Antibody variants against the GON-1 disintegrin domain

The target is the disintegrin domain of Caenorhabditis elegans GON-1 (a disintegrin and metalloproteinase with thrombospondin motifs).

Target sequence: FVRDEPGKKYDAHQQCKFVFGPASELCPYMPTCRRLWCATFYGSQMGCRTQHMPWADGTPCDESRSMFCHHGACVRLAPESLTKI

Starting antibody Fv, numbered sequentially along each chain: VH: QVQLVESGGGVVRPGRSLRLSCAASGFTISKNIMNWVRQAPGKGLEWVAYIRFDGGDKYYRDSVKGRFTISRDDSKNTLYLQMNSLRTEDTAVYYCARAYELEDSYDDSVMVMDVWGLGTTVTVSS VL: DIVMTQSPLSLSVTPGEPASISCRSSQSIKEGGMSALIDWYLQKPGHSPQLLIYLVSNRLSGVPDRFSGSGSGTEYTLKISRVEAEDVGVYYCMQSLFLPFTFGQGTKLEIK

Predicted starting complex, target first:
């Protein structure tokens, strides 16, 4: 029931490594939360790819770490994540 | 009315410093990626640097790395470019530009430079 | 650095006639689902650049429908179906797939 949000443990950078492998990195010029865009390599060439999935829920999306990704949107979390709907 | 206004340009000798400012109105720079792009006299556009909203991470083209620093002051809604050790090759009009999130036809979103300032001129000459 | 090569570098068009500007990248998207992050800008005489087309083919709101973008791989094209006097200026393509971001050298469009 109390599922830790995976974005609290794995930032977007690490999420790219899970999806596209250990050499993958987060593409630096992309929006937060809505889609996970990752740098991937074809031989010596690099490009940004996505599987059209959002960043993991709980991933911080602002500098103050007061907002987090939830279902592809950057939102302010309630004090406890399950205290309301 | 979204607007960007640059200032701080001028004429300086090589090796000197300048700080450019870019005042934003109609939106909050701390929620956007902000860019500097320059244009040498009679030449094309050249991207210089950007600063991200989500962690303040900064990225620079190699020719300015170590000499230029992009920063922002969220309380003043102002972007800065600190330019040290200026060279004649840095002579250009400097534009700040907001990168704004737009959706494509697949419901994905990307960042695009949709609003540009008027530019401020930097001339580096002996 | 990815080199974006535009052609032609200068274009003189009779009003009402079509125009076509190409942009070629020095690096191709090989296999897989890589996305082309190609934007087009217009810099009118005496003005700062303005965005026209983003992500290859999407027109920014307010851009006339006579502007269209297309392309894939290393070849991208901006077309103007019927050139008007207000279209005069320098057109730039830009890639934001790799750092540093790079622009094409520009295509100056003039009216005959």
């Amino acid at each position: 029931f109390v599922r830790d949000e995976p974005g609290k443990k794995y930032d977007a950078h690490q999420q790219c490594k899970f999806v596209f492998g250990p050499a993958s990195e987060l593409c630096p010029y992309m929006p937060t939360c809505r889609r996970l865009w990752c740098a991937t390599f074809y031989g010596s060439q690099m490009g940004c790819r996505t599987q059209h999935m959002p960043w993991a829920d709980g991933t911080p999306c602002d500098e103050s770490r007061s907002m987090f990704c939830h279902h592809g949107a950057c939102v302010r979390l309630a004090p406890e994540s399950l205290t309301k709907i | 009315q979204v607007q960007l206004v640059e200032s701080g340009g001028g004429v300086v000798r090589p090796g000197r410093s300048l700080r450019l400012s870019c005042a934003a109105s109609g939106f909050t720079i701390s929620k956007n990626i902000m860019n500097w792009v320059r244009q040498a006299p009679g030449k094309g556009l050249e991207w210089v640097a950007y600063i991200r909203f989500d962690g303040g991470d900064k990225y620079y083209r190699d020719s300015v790395k170590g000499r230029f620093t992009i920063s922002r002051d969220d309380s003043k809604n102002t972007l800065y470019l600190q330019m040290n050790s200026l060279r004649t090759e840095d002579t250009a009009v400097y534009y700040c530009a907001r990168a704004y999130e737009l959706e494509d036809s697949y419901d994905d979103s990307v960042m695009v430079m949709d609003v540009w300032g008027l530019g401020t001129t930097v001339t580096v000459s002996s | 650095d990815i080199v974006m090569t535009q052609s032609p570098l200068s274009l003189s068009v009779t009003p009402g006639e079509p125009a076509s500007i190409s942009c070629r990248s020095s690096q191709s998207i090989k296999e897989g689902g890589m996305s082309a992050l190609i934007d087009w800008y217009l810099q009118k005489p005496g003005h700062s650049p303005q965005l026209l087309i983003y992500l290859v083919s999407n027109r920014l709101s307010g851009v006339p429908d006579r502007f269209s973008g297309s392309g894939s791989g290393t070849e991208y094209t901006l077309k103007i179906s019927r050139v008007e006097a207000e279209d005069v200026g320098v057109y730039y393509c830009m890639q934001s797939l790799f750092l540093p971001f790079t622009f094409g050298q520009g295509t100056k469009l003039e009216i005959k």

All structures and binding effects here are computed predictions, not experimental findings.

Is there any binding penalty from swapping in VH Ser109Asp and Val110Leu?

Prediction: Yes, a penalty relative to the starting design, which stays the parent, our best so far. Neither settles into a reliable pose on the target, so contacts cannot explain the cost of these CDR-H3 swaps.

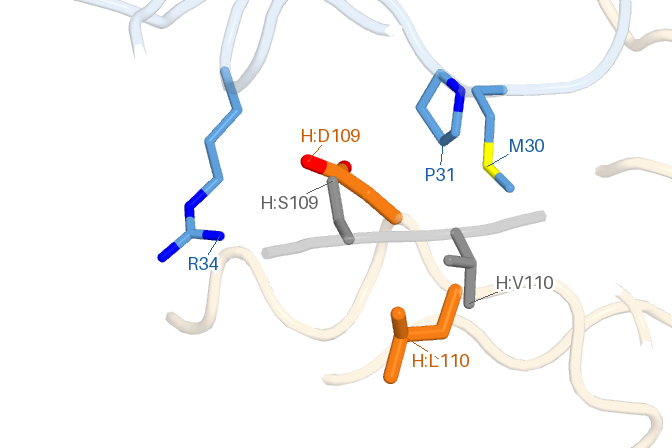
VH Ser109Asp and Val110Leu with target Met30, Pro31 and Arg34, showing old side chains in gray, new ones in orange and target residues in blue. Throughout, dashed lines are the polar contacts of just the one model drawn; the discussion ignores those that don't recur across predictions.

Can you tell me whether VH Tyr100Asp with Val110Thr loses or gains affinity relative to the parent?

Prediction: It gains a great deal and becomes the parent. A definite pose now appears, with CDR-H3 Thr110 grazing target Met30 and Pro31 and Asp100 making no lasting contact. A more polar, acidic loop may suit the nearby target arginines, but such sparse contacts do not explain the gain, and neither swap can take sole credit.

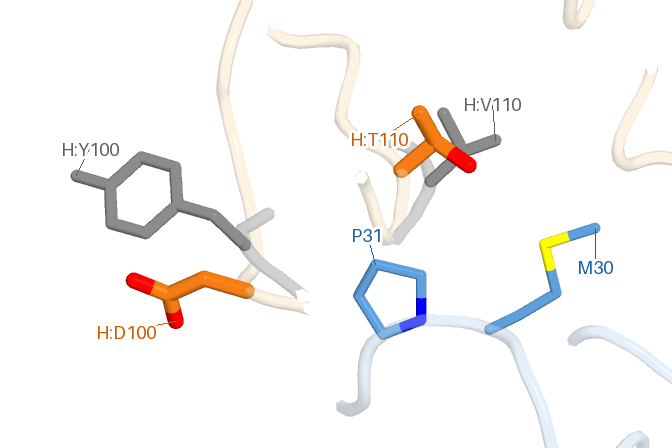
VH Tyr100Asp and Val110Thr with target Met30 and Pro31.

True or false: VH Phe53Trp with VL Ser96Arg would boost affinity?

Prediction: False; affinity falls sharply. In the parent, CDR-H2 Phe53 brushes target Glu63, and CDR-L3 Ser96 brushes target Tyr29 and Met30. The variant has no dependable pose, perhaps because one or both larger side chains crowd the interface.

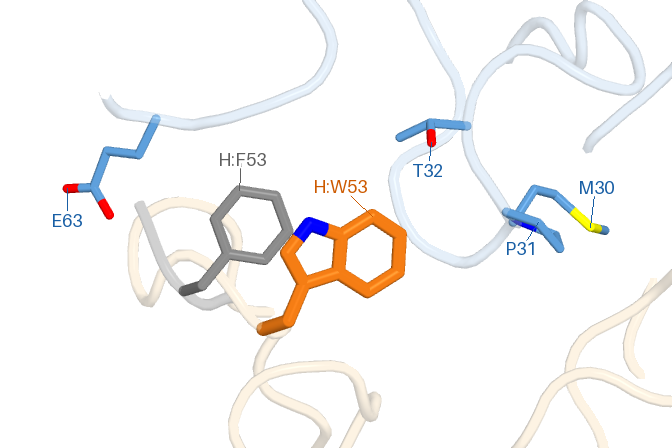
VH Phe53Trp with target Met30, Pro31, Thr32 and Glu63.

Do VH Ser105Glu, VH Thr110Pro and VL Met34Tyr together strengthen or weaken the complex?

Prediction: They weaken it greatly, leaving the pose uncertain. The parent's Ser105 has no stable target contact and Thr110 only light ones, but Met34 in CDR-L1 rests against target Arg35 and Trp37. A rigid ring may fit there less well than flexible methionine, or proline may distort CDR-H3.

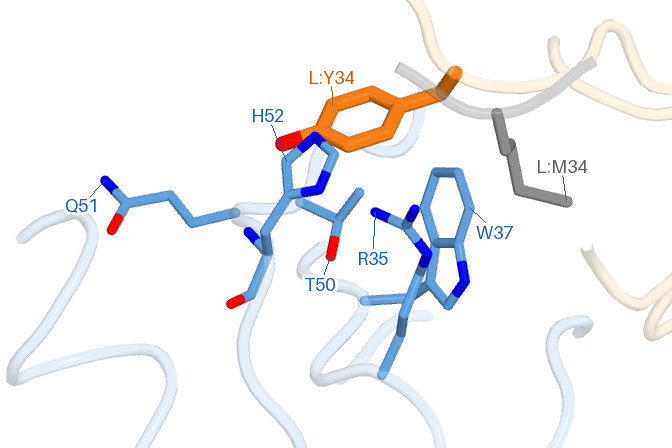
VL Met34Tyr laid onto the parent's pose, with target Arg35, Trp37 and Thr50.

Do VH Glu103Tyr and VL Leu99Val bring about stronger binding than the parent's?

Prediction: No, binding weakens greatly. In CDR-H3, Tyr103 still lies against target Arg34 but cannot form glutamate's salt bridge. In CDR-L3, the shorter Val99 keeps its packing and backbone hydrogen bond with target Met46 but loses target Tyr29. Contacts shift elsewhere too: VL Glu31 and Leu97 lose hydrogen bonds, and VH Asp74 approaches the like-charged target Glu63. Any of these could contribute.

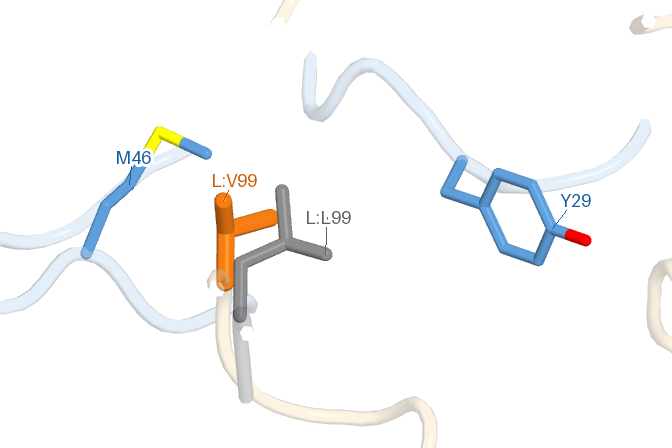
VL Leu99Val with target Tyr29 and Met46.

If we adopted VL Gly32Tyr and Met34Trp, would they be worth keeping?

Prediction: No, binding declines steeply, and no clear pose remains. The parent's Gly32 backbone hydrogen-bonds to target Arg35 and His52, beside Met34's contacts with target Arg35 and Trp37. This closely fitted stretch of CDR-L1 probably lacks room for the pair of rings.

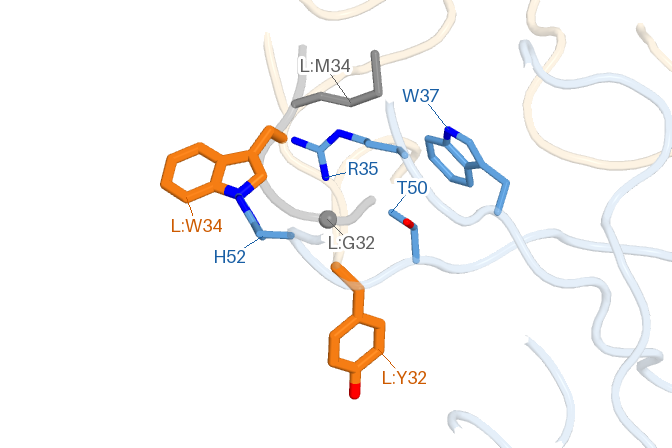
VL Gly32Tyr and Met34Trp laid onto the parent's pose, with target Arg35, Trp37, Thr50 and His52.

Any binding penalty from VH Phe53Tyr and Glu101Ser?

Prediction: Yes, a large one, and the variant cannot be placed reliably. The parent's CDR-H3 Glu101 leans on target Pro31 and forms a salt bridge with target Arg34. Short, neutral serine cannot supply that bridge, though the hydroxyl added at VH 53 may also matter.

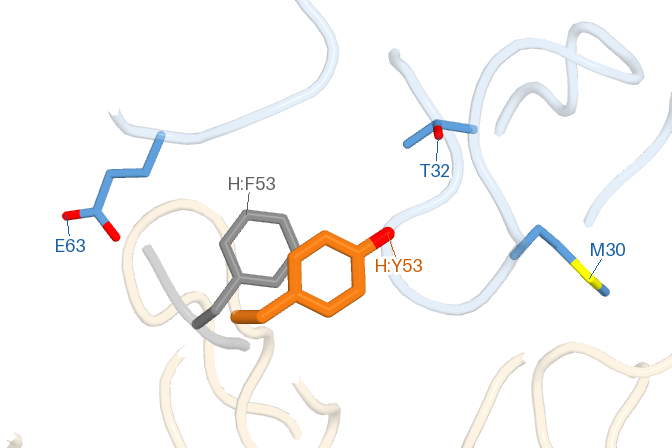
VH Phe53Tyr laid onto the parent's pose, with target Met30, Thr32 and Glu63.

Would you say that VH Phe53Tyr, Asp107Ser and Ser109Asn together lose or gain affinity?

Prediction: They lose a great deal, with no settled pose. In the parent, Asp107 has a backbone hydrogen bond with target Arg34, and Ser109 bonds to the same arginine. Removing an acid and reshaping this part of CDR-H3 may upset that arrangement, but we cannot separate this from Phe53Tyr.

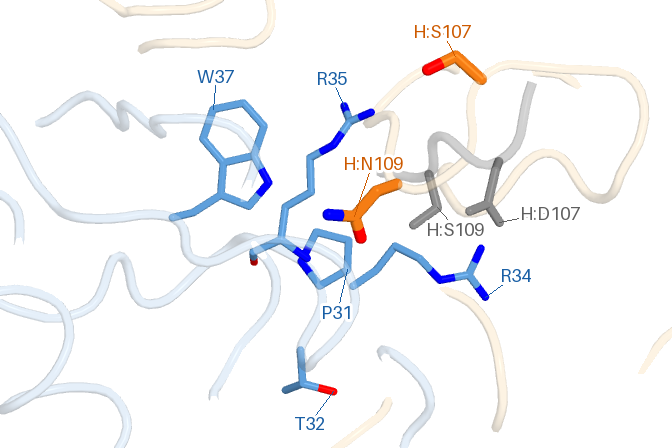
VH Asp107Ser and Ser109Asn with target Pro31, Arg34, Arg35 and Trp37.

Do VL Glu31Ile, Leu37Ile and Leu99Val give stronger binding than the parent's?

Prediction: No, binding is far weaker and the pose unresolved. The parent's CDR-L1 Glu31 lies against target Trp37 and Arg49 and hydrogen-bonds to the backbone of target Thr50, which an isoleucine side chain cannot do. VL Leu37 meets target Met30, and VL Leu99 meets target Tyr29 and Met46. Branching closer to the backbone may spoil either fit.

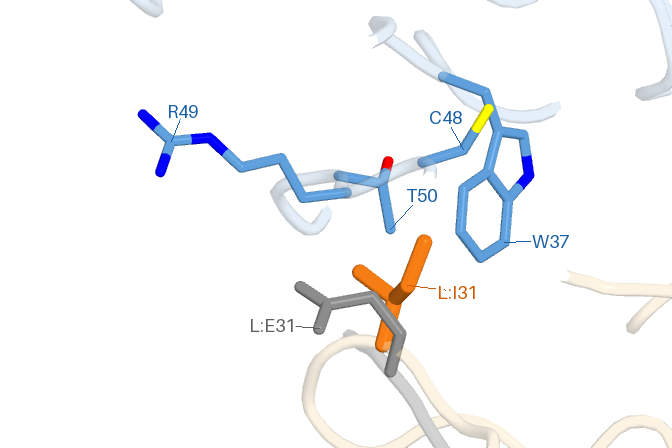
VL Glu31Ile laid onto the parent's pose, with target Trp37, Cys48, Arg49 and Thr50.

Would VH Phe53Tyr with VL Leu99Pro and Phe101Tyr be worth keeping?

Prediction: No, binding declines heavily, and no convincing pose emerges. The parent's Leu99 and Phe101 in CDR-L3 both press against target Tyr29. Proline lacks an amide hydrogen and constrains the chain, so it may break the backbone pairing with target Met46, while either new hydroxyl could be poorly accommodated.

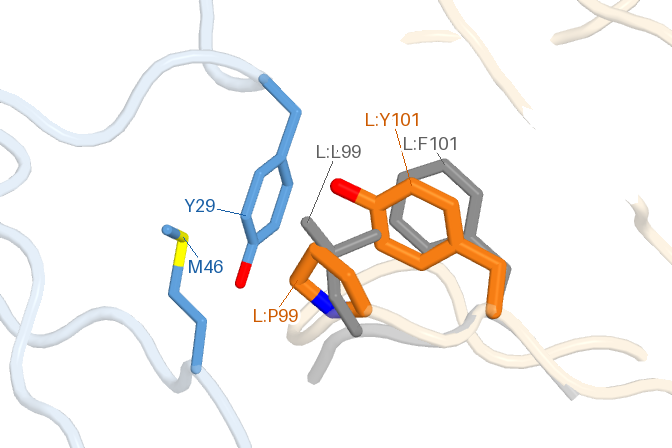
VL Leu99Pro and Phe101Tyr laid onto the parent's pose, with target Tyr29 and Met46.

True or false: VH Ile33Asp would boost affinity?

Prediction: True, affinity goes up, and this variant becomes the parent. In CDR-H1, Ile33 skims target Pro28 and Tyr29, whereas Asp33 skims only Pro28. The gains lie elsewhere: VH Tyr50 hydrogen-bonds to the backbone of target Pro28, VH Phe53 meets target Asp62, and VH Tyr59 meets target Met46. The smaller, polar side chain may let CDR-H2 settle closer.

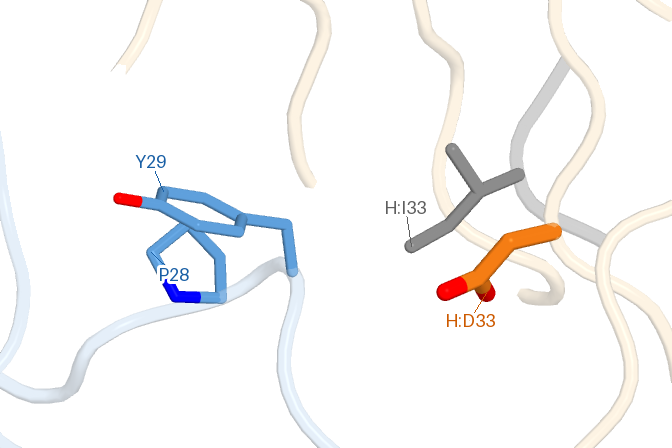
VH Ile33Asp with target Pro28 and Tyr29.

Does VL Ile38Leu strengthen or weaken the complex?

Prediction: It does neither appreciably, so the parent stays. Neither side chain holds a target contact from this CDR-L1 position. Elsewhere, VH Phe53 gains contact with target Cys61, while VH Ser109 loses its hydrogen bond to target Arg34.

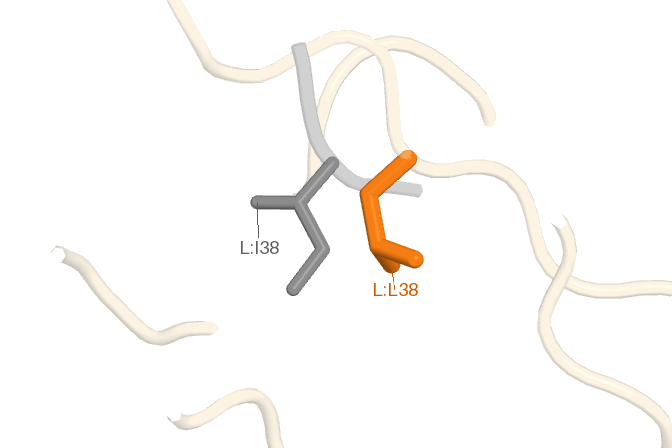
VL Ile38Leu, with no target residue close enough to draw.

Does VH Tyr50Ile bring about stronger binding than the parent's?

Prediction: No, binding weakens greatly. Tyr50 in CDR-H2 both bonds to the backbone of target Pro28 and lies against target Tyr29, whereas isoleucine scarcely reaches Tyr29. Even VL Glu31 loses its hold on target Trp37 and Thr50, suggesting that the tyrosine helps seat the whole Fv.

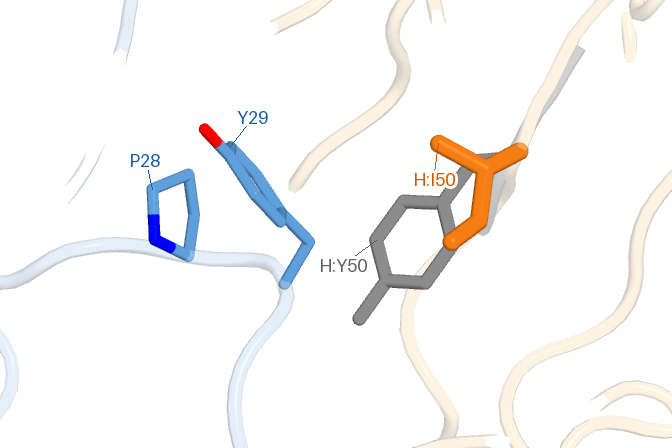
VH Tyr50Ile with target Pro28 and Tyr29.

If we adopted VH Glu101Asp, would it be worth keeping?

Prediction: No, binding declines sharply. Asp101 retains the contact with target Pro31 and the salt bridge to target Arg34, and even packs against that arginine. However, VH Asp107 loses its own salt bridge to Arg34, and VL Glu31 loses its bond to target Thr50. The shorter acid may reach its partner at the expense of other contacts.

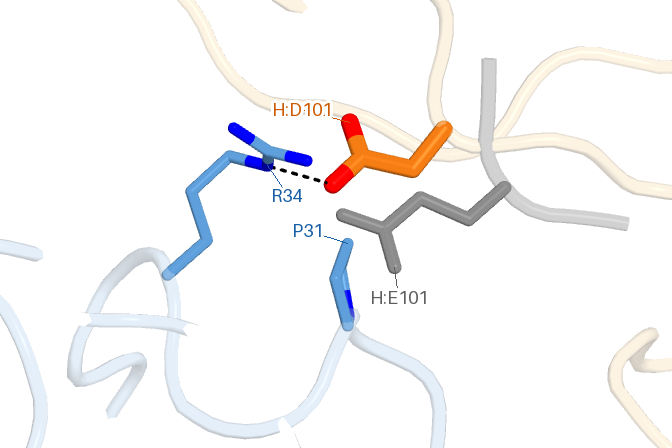
VH Glu101Asp with target Pro31 and Arg34.

Any binding penalty from VH Lys31Arg, VH Asp57Asn and VL Ile38Leu?

Prediction: None; it's a bonus, and these swaps are kept. VH 31 in CDR-H1 and VL 38 make no lasting target contact before or after, and Asn57 in CDR-H2 rests on target Pro28 as aspartate does. A neutral amide may suit that nonpolar ring better, and Ile38Leu alone changes little in its earlier round, but neither VH swap is isolated. VH Ser109 and VL Leu97 even lose hydrogen bonds, so the contacts leave the gain unexplained.

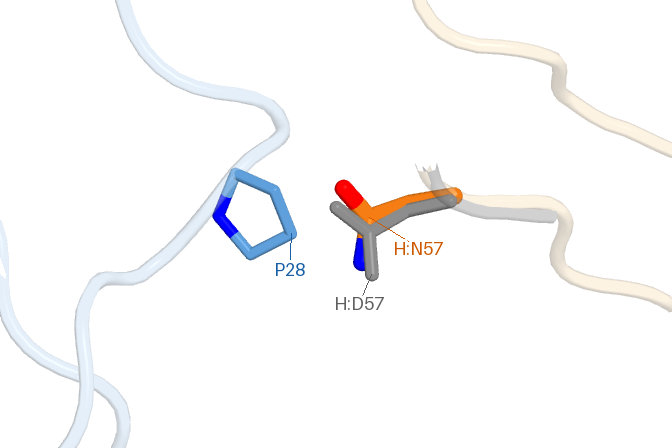
VH Asp57Asn with target Pro28.

This variant is the best overall, predicted to bind far better than the start and with a confidently modelled interface. It carries VH Lys31Arg, Ile33Asp, Asp57Asn, Tyr100Asp and Val110Thr, plus VL Ile38Leu.

Final sequence: VH: QVQLVESGGGVVRPGRSLRLSCAASGFTISRNDMNWVRQAPGKGLEWVAYIRFDGGNKYYRDSVKGRFTISRDDSKNTLYLQMNSLRTEDTAVYYCARADELEDSYDDSTMVMDVWGLGTTVTVSS VL: DIVMTQSPLSLSVTPGEPASISCRSSQSIKEGGMSALLDWYLQKPGHSPQLLIYLVSNRLSGVPDRFSGSGSGTEYTLKISRVEAEDVGVYYCMQSLFLPFTFGQGTKLEIK

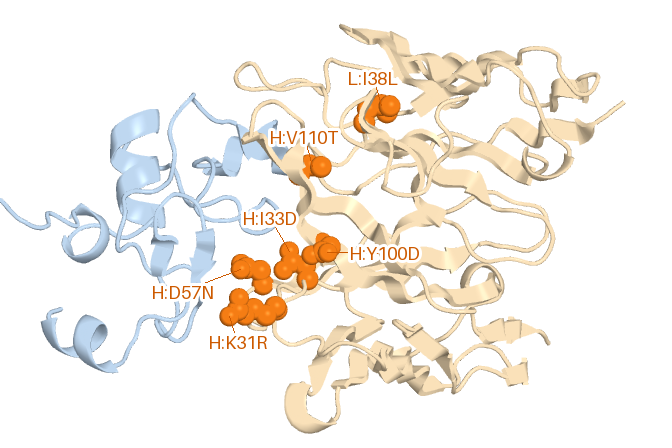
The final complex, with the target pale blue, the binder pale orange and side chains that differ from the start as orange spheres.

What, then, does this target want from a binder? The predictions favor an acidic CDR-H3, with VH Glu101 and Glu103 pairing with target Arg34, and VH Asp108 with target Arg35. Around target Pro28, Tyr29 and Met46, they favor aromatic and nonpolar packing backed by hydrogen bonds to the backbone, from VH Tyr50, Arg52 and Tyr59 and VL Leu97, Leu99 and Phe101. Near target Arg35 and Trp37, they favor keeping the acidic Glu31, small Gly32 and flexible Met34 of VL. At the fringe, they favor small polar residues: VH Asp33, and VH Asp100 together with Thr110.

The clearest things to avoid are shortening VH Glu101, even with its charge preserved, and giving up the ring and hydroxyl of VH Tyr50. Added bulk at VH 53, VL 32 or VL 34, and valine or proline at VL 99, also go with weaker predicted binding, though only ever tested alongside other swaps.